# Mutating a nanobody against aspartate 1-decarboxylase

The target was bacterial aspartate 1-decarboxylase: MLRAFLRSKIHRATVTHVDVEYEGSLSLDEDLMTAAGLWPFERIDVWNVSNGERFSTYIIRGEKGSRQVGVYGAAGRKVKVGDIIIIAAYAYLEDDEVEFFTPKIVLMEEGNRIGRVK

Starting nanobody, numbered sequentially along the chain: EVQLAESGGGLVEPGGSLRLSCAASGRTSLLNDMGWGRQAPGKQRELVATISFFGKTDYVDSVKGRFTISRDNAKNTVYLQMNSLKPEDTAVYYCNAKLLFPFGRSEESWGQGTQVTVSS

Folding the sequences together gives this model.
């Protein structure tokens, strides 16, 4: 039986750019993607701590070192610049994979600096 | 699609002060880092001060301690406070902005420039 488990989470990132008129979804600084083990076009869920909205989208690559968390297109209706969000990705695991699986958690610091990775 | 408009230049005596302003208009949702460059007659343009989206500043050595960059993200405006001006600071000062687009694309935009002249 396959079950969905948290694979990766970026905890409390700050939204830096929002534009509903551009194509795309969530643009993430490549350094943040590397720290969280996230890939371009990977499906993510986003939880907006600031306003309570939740939505699903996909990742697009942002410029390395920019500290960008950009939300483009329709998803931009769910956020404002300065909002605090949680980004989560999931894996499907078989029963025999569950016991040894550990999600990657990235805790953000002020200014979208990468804090603890656990 | 971002326009940068500088103001605040002028003629000032050595040791004087000026405050430059740059207002961005257009699609300001693309703005990221901003800064100031300058070009003296017969020289290449040099970037002298930058400020990140989150407020981290950087300066070239020749202006450290004399120039202060700041920004107001709500007004899409960047400022350069220039103190203890020297004749060698005479140049056209240009506003600079880095624009971040989706899919990792970035572009650089420059304003039209404002003249700063430091002379007795």
């Amino acid at each position: 039986m396959l079950r969905a488990f948290l694979r990766s989470k970026i905890h409390r990132a700050t939204v830096t750019h929002v534009d509903v008129e551009y194509e795309g979804s969530l643009s993430l600084d490549e350094d943040l993607m590397t720290a969280a083990g996230l890939w371009p076009f990977e499906r993510i869920d986003v939880w907006n701590v600031s306003n309570g909205e939740r939505f699903s989208t996909y990742i697009i690559r942002g410029e390395k070192g920019s500290r960008q968390v950009g939300v483009y297109g329709a998803a931009g209706r769910k956020v404002k610049v300065g909002d605090i969000i949680i980004i989560a990705a999931y894996a499907y695991l078989e029963d025999d994979e569950v016991e040894f699986f550990t999600p990657k958690i990235v805790l953000m610091e002020e200014g979208n600096r990468i804090g603890r990775v656990k | 699609e971002v326009q940068l408009a500088e103001s605040g230049g002028g003629l000032v005596e050595p040791g004087g002060s000026l405050r430059l302003s740059c207002a961005a208009s257009g699609r300001t949702s693309l703005l990221n880092d901003m800064g100031w460059g300058r070009q003296a007659p017969g020289k290449q343009r040099e970037l002298v001060a930058t400020i990140s989206f989150f407020g981290k500043t950087d300066y070239v050595d020749s202006v450290k301690g004399r120039f202060t960059i700041s920004r107001d993200n709500a007004k899409n405006t960047v400022y350069l406070q220039m103190n203890s001006l020297k004749p060698e600071d005479t140049a056209v000062y240009y506003c600079n902005a880095k624009l971040l687009f989706p899919f990792g694309r970035s572009e650089e935009s420059w304003g039209q420039g404002t003249q700063v002249t430091v002379s007795s």

All structures and changes in binding described here were computed, not measured.

## 1. S106T

The first mutation added a methyl group to S106, a CDR3 residue that hydrogen-bonded to the target's E63. The mutant underperformed the starting design in silico and could not be placed reliably on the target. Threonine keeps the hydroxyl, so its branching may have crowded the site or shifted the loop.

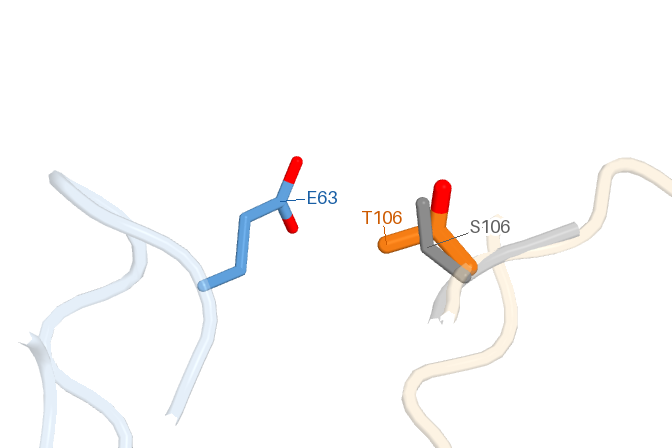
S106T beside the target's E63, with the old side chain in gray, the new one in orange and target residues in blue. Here and below, any dashes link polar atoms that lie close in one sampled model; some don't hold up in repeat predictions, and the text doesn't count them.

## 2. L30Y/F54Q

L30 in CDR1 only grazed the target's H17, whereas F54 in CDR2 lay against its T16, G111 and N112. The double mutant was predicted to bind worse than the starting design, and its pose was uncertain. Trading a well-seated ring for a polar amide was a plausible cost, but the bulkier Y30 could also have been responsible.

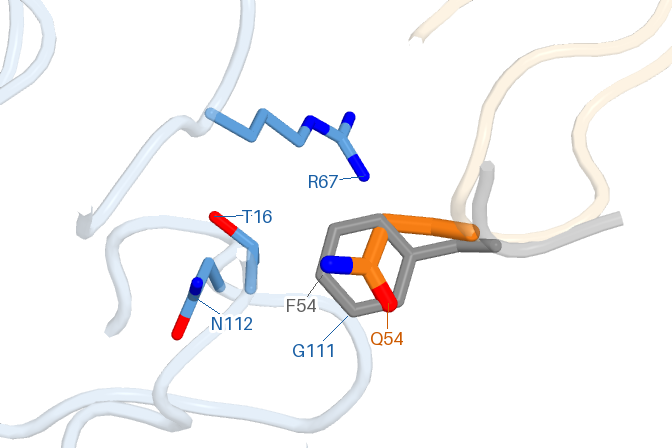
F54Q with the target's T16, R67, G111 and N112.

## 3. F53L

F53 in CDR2 rested on the target's T16. With leucine there, the mutant outperformed the starting design in silico and became the running best. L53 still touched T16, so the contacts did not explain the gain; perhaps the smaller hydrophobic side chain fitted more easily.

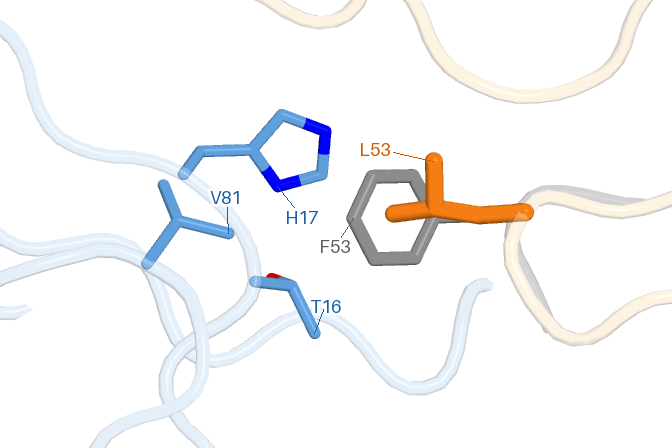
F53L with the target's T16, H17 and V81.

## 4. L100T

In the running best, L100 of CDR3 leaned against the target's Q68. The threonine mutant scored below that design. T100 still reached Q68, but being shorter and more polar, it probably buried less nonpolar surface.

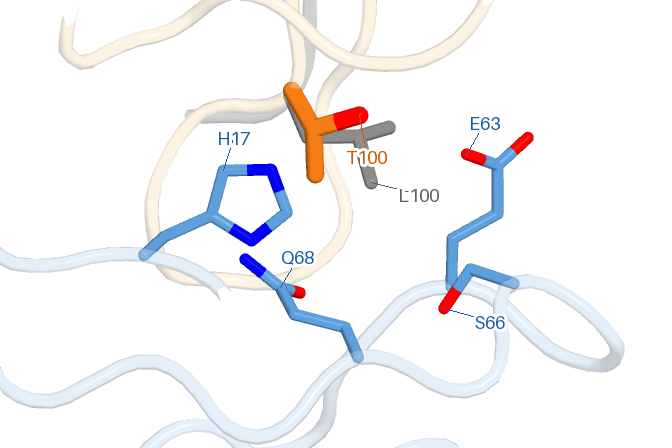
L100T with the target's H17, E63, S66 and Q68.

## 5. K98N

This mutation removed the charge from K98 in CDR3, which formed a salt bridge with the target's E63. Predicted binding was about level with the running best, and the mutation was not kept. N98 made no lasting contact with the target, suggesting that the bridge had contributed little. Exposed ion pairs often barely repay the cost of shedding water.

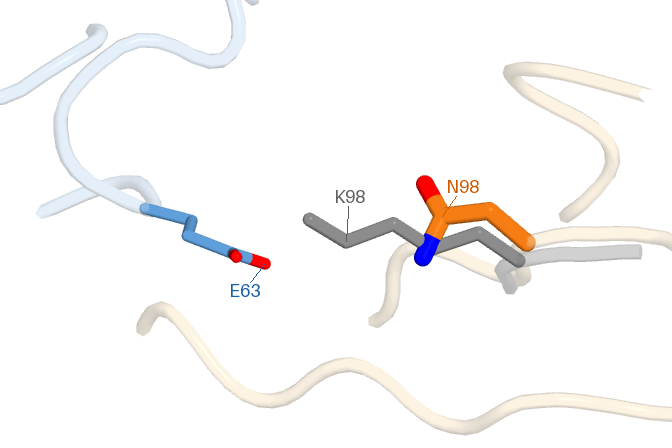
K98N beside the target's E63.

## 6. R27F/L100R

R27 in CDR1 paired with the target's D19 and lay against its Y22, while L100 contacted its Q68. Changing both gave a mutant predicted to bind far worse than the running best, with no dependable pose. Phenylalanine could not form the salt bridge, and arginine put a long, charged side chain in place of a hydrophobic one. Either could have done the damage.

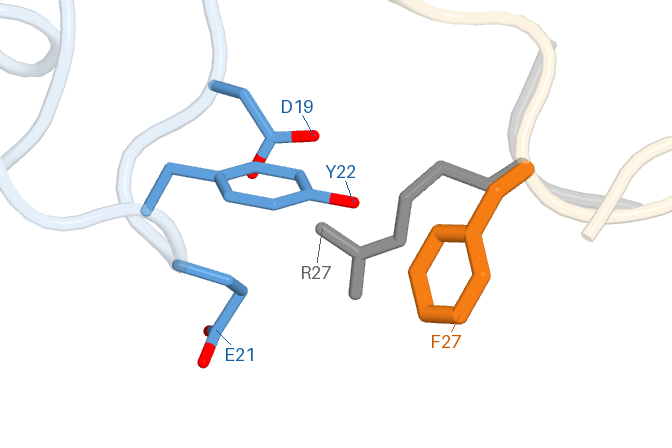
R27F with the target's D19, E21 and Y22, the mutant overlaid on the earlier design's pose.

## 7. L31T

L31 in CDR1 hydrogen-bonded through its backbone to the target's H17. Threonine here underperformed the running best in silico. The backbone bond survived and the binder's N32 gained contact with H17, but its F54 lost touch with the target's N112. Leucine may therefore have helped indirectly, by holding the neighboring loops in position.

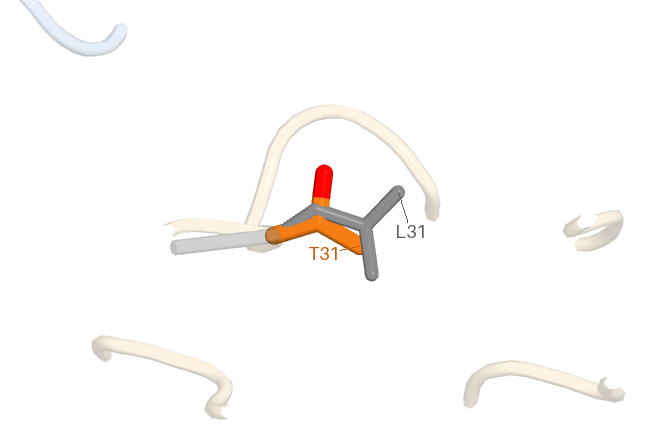
L31T, with no target residue near enough to be drawn.

## 8. L30I

L30, which by now lay against the target's Y22, was exchanged for its isomer. The mutant scored about the same as the running best and was not carried forward. I30 kept the Y22 contact, so either aliphatic shape apparently served.

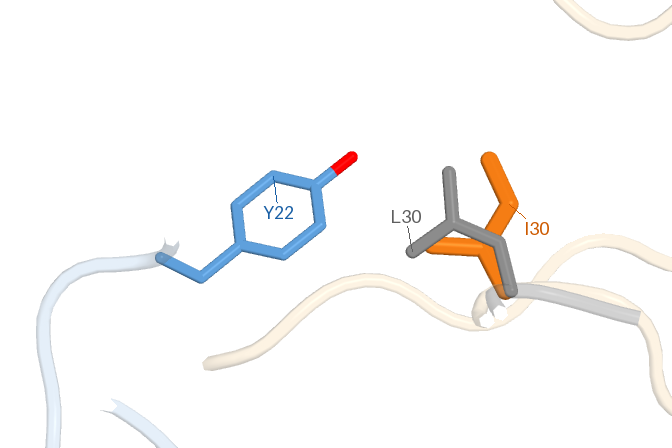
L30I beside the target's Y22.

## 9. R27K/F103Y

R27 contacted the target's D19 and Y22, and F103 in CDR3 sat over its G24 and I60. The double mutant was predicted to bind better and became the running best, with F53L retained.

K27 preserved both contacts and added a salt bridge to the target's E21. Y103 stayed over G24 and I60, also met the target's F41 and E23, and hydrogen-bonded to E23. Each mutation kept the old chemistry while finding another polar partner, which may explain the gain, though neither was tested alone.

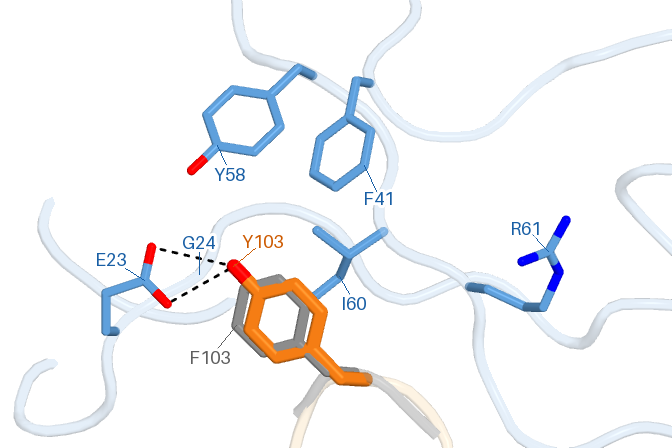
F103Y with the target's E23, G24, F41, Y58, I60 and R61.

## 10. S106G

Glycine removed the side chain of S106, still hydrogen-bonded to the target's E63. The mutant scored far below the running best, and no convincing complex emerged. Losing the hydroxyl and loosening the backbone could both have mattered. Taken with S106T, this suggested a need for a small, unbranched hydrogen-bond donor.

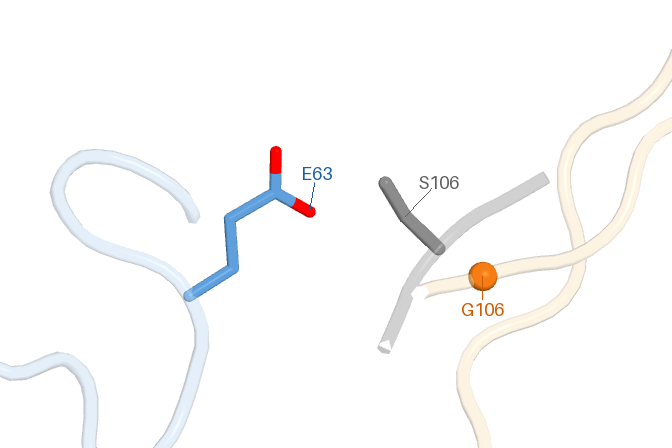
S106G beside the target's E63.

## 11. P102V

P102 in CDR3 nestled against the target's Y22 and Y72. Valine was predicted to bind far worse than the running best, and the mutant's position on the target was unresolved. Proline both restrains the backbone and stacks well on aromatic rings; valine, though similar in size, probably could not reproduce that geometry.

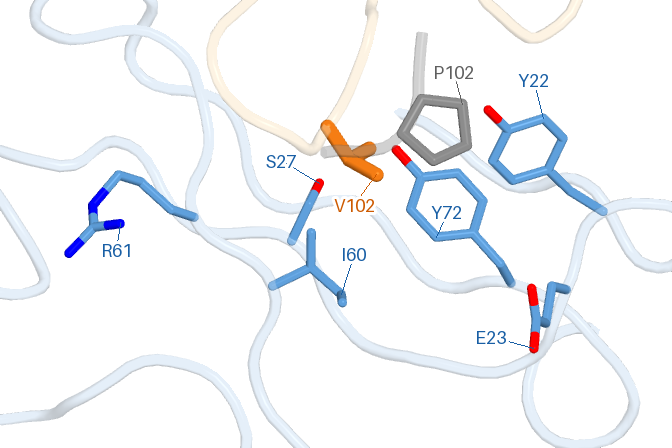
P102V with the target's Y22, E23, S27, I60, R61 and Y72.

## 12. L100E

Here glutamate replaced L100, the leucine lying against the target's Q68. In silico, the mutant underperformed the running best by a wide margin and lacked a trustworthy pose. A carboxylate would be costly to bury and might be repelled by the target's nearby E63. Like L100T, this pointed to a preference for a nonpolar side chain.

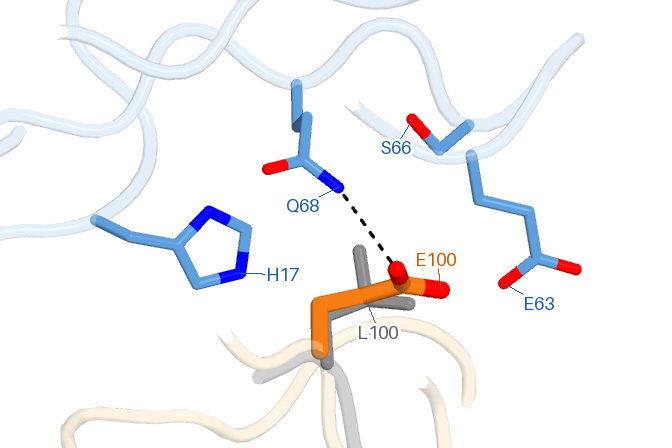
L100E with the target's H17, E63, S66 and Q68.

## 13. K56D

This mutation reversed the charge of K56, a CDR2 residue with no persistent target contact. The mutant scored above the running best and replaced it, carrying all the previously accepted mutations. D56 formed salt bridges with the target's R67 and R113, and the binder's F54 gained contact with R67. The reversal probably turned repulsion from this basic patch into attraction.

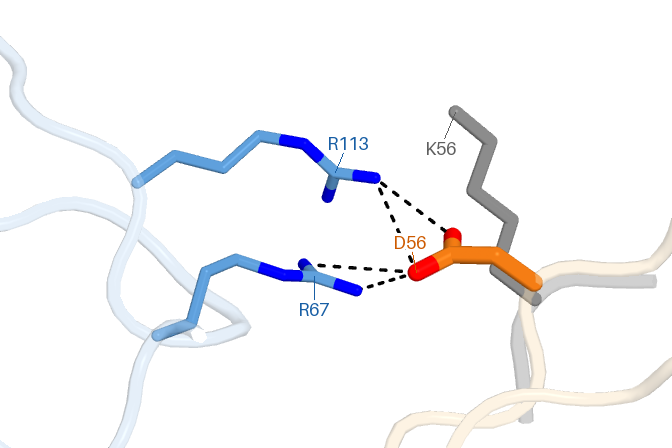
K56D with the target's R67 and R113.

## 14. F54M

F54 now lay against the target's T16, R67, G111 and N112. With methionine, the design was predicted to bind worse than the running best. M54 retained R67 and G111 but lost T16 and N112. A narrow, flexible chain apparently could not cover the patch as the flat ring had, a reading also compatible with the earlier mutant containing F54Q.

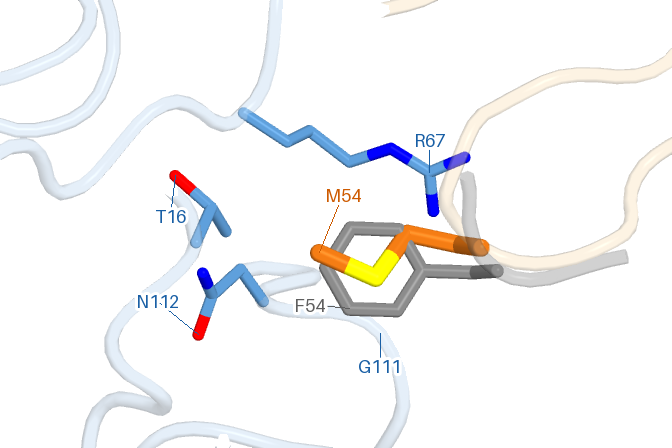
F54M with the target's T16, R67, G111 and N112.

## 15. G104K

G104 in CDR3 made a main-chain hydrogen bond with the backbone of the target's R61. Lysine left predicted binding essentially unchanged, and the running best stood. K104 had no stable target contact, while the binder's Y103 switched its hydrogen bond from the target's E23 to Y58. The loop seemed able to rearrange at little net cost.

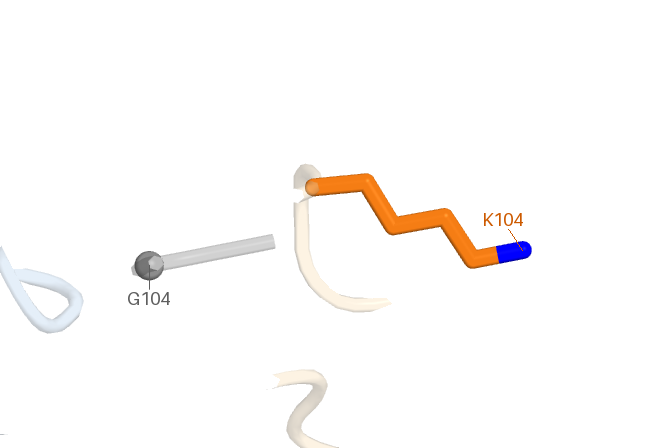
G104K, with the old binder overlaid on the new pose and no target residue near enough to be drawn.

## 16. Y103L

Y103 hydrogen-bonded to the target's E23 and spread across E23, G24, F41 and I60. The leucine mutant underperformed the running best in silico. L103 held on to I60 alone, suggesting that a hydrophobic side chain was not enough without the ring's reach. The lost hydroxyl may also have contributed.

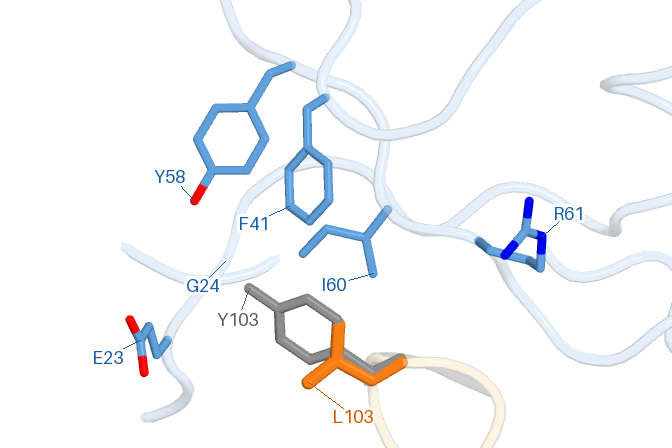
Y103L with the target's E23, G24, F41, Y58, I60 and R61.

## 17. S29A

S29 in CDR1 sat against the target's D19 and hydrogen-bonded to it. Alanine scored below the running best. A29 merely brushed the target's H17, V18 and D19, so the missing bond from hydroxyl to carboxylate was the likeliest cause.

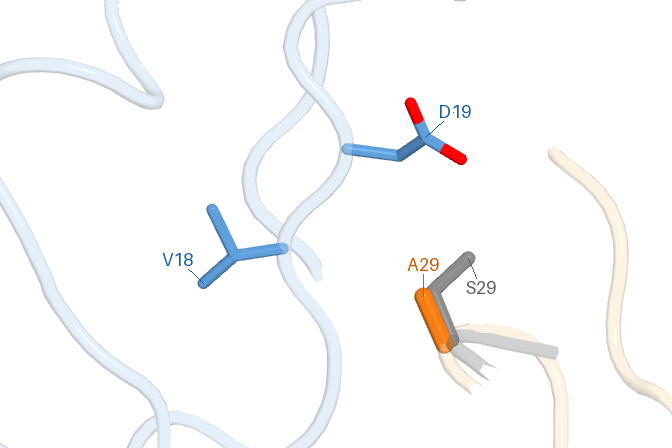
S29A with the target's V18 and D19.

## What the target wants from a binder

The best design overall was mutant 13, carrying R27K/F53L/K56D/F103Y: EVQLAESGGGLVEPGGSLRLSCAASGKTSLLNDMGWGRQAPGKQRELVATISLFGDTDYVDSVKGRFTISRDNAKNTVYLQMNSLKPEDTAVYYCNAKLLFPYGRSEESWGQGTQVTVSS

It was predicted to bind far better than the starting design, although its modelled interface was only moderately confident.

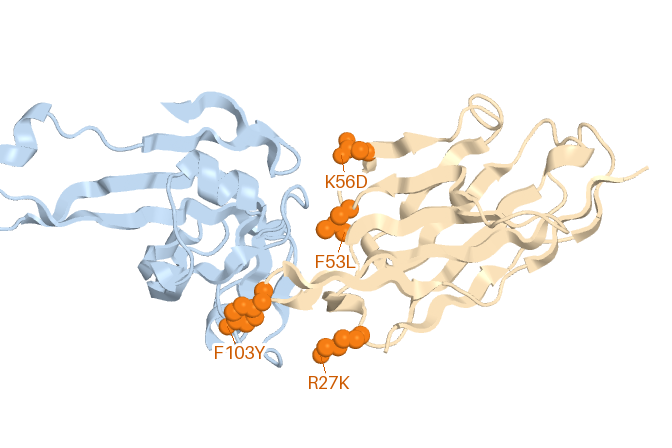
The final complex, with the target in pale blue, the binder in pale orange and side chains that differ from the start as orange spheres.

The predictions favored matching the target's charged patches: aspartate at binder position 56 opposite R67 and R113, and serines at 29 and 106 to hydrogen-bond with D19 and E63. Lysine at 27 suited the acidic stretch around D19, though it was only tested together with F103Y.

Elsewhere they favored well-fitted rings and leucines. The binder's F54 covered the patch from T16 to N112, P102 met Y22 and Y72, and Y103 spanned E23, G24, F41 and I60. Leucine was preferred at 100 against Q68, at 53 against T16, and at 31, whose backbone bonded to H17. Positions 30, 98 and 104 each tolerated the substitution tried, so not every modelled contact appeared essential.

The changes to avoid, by these predictions, were removing or branching the side chain of S106, swapping P102 for valine, and putting a polar or acidic residue at 100. Losing the rings at 54 and 103, the hydroxyl at 29 or the leucine at 31 was also disfavored.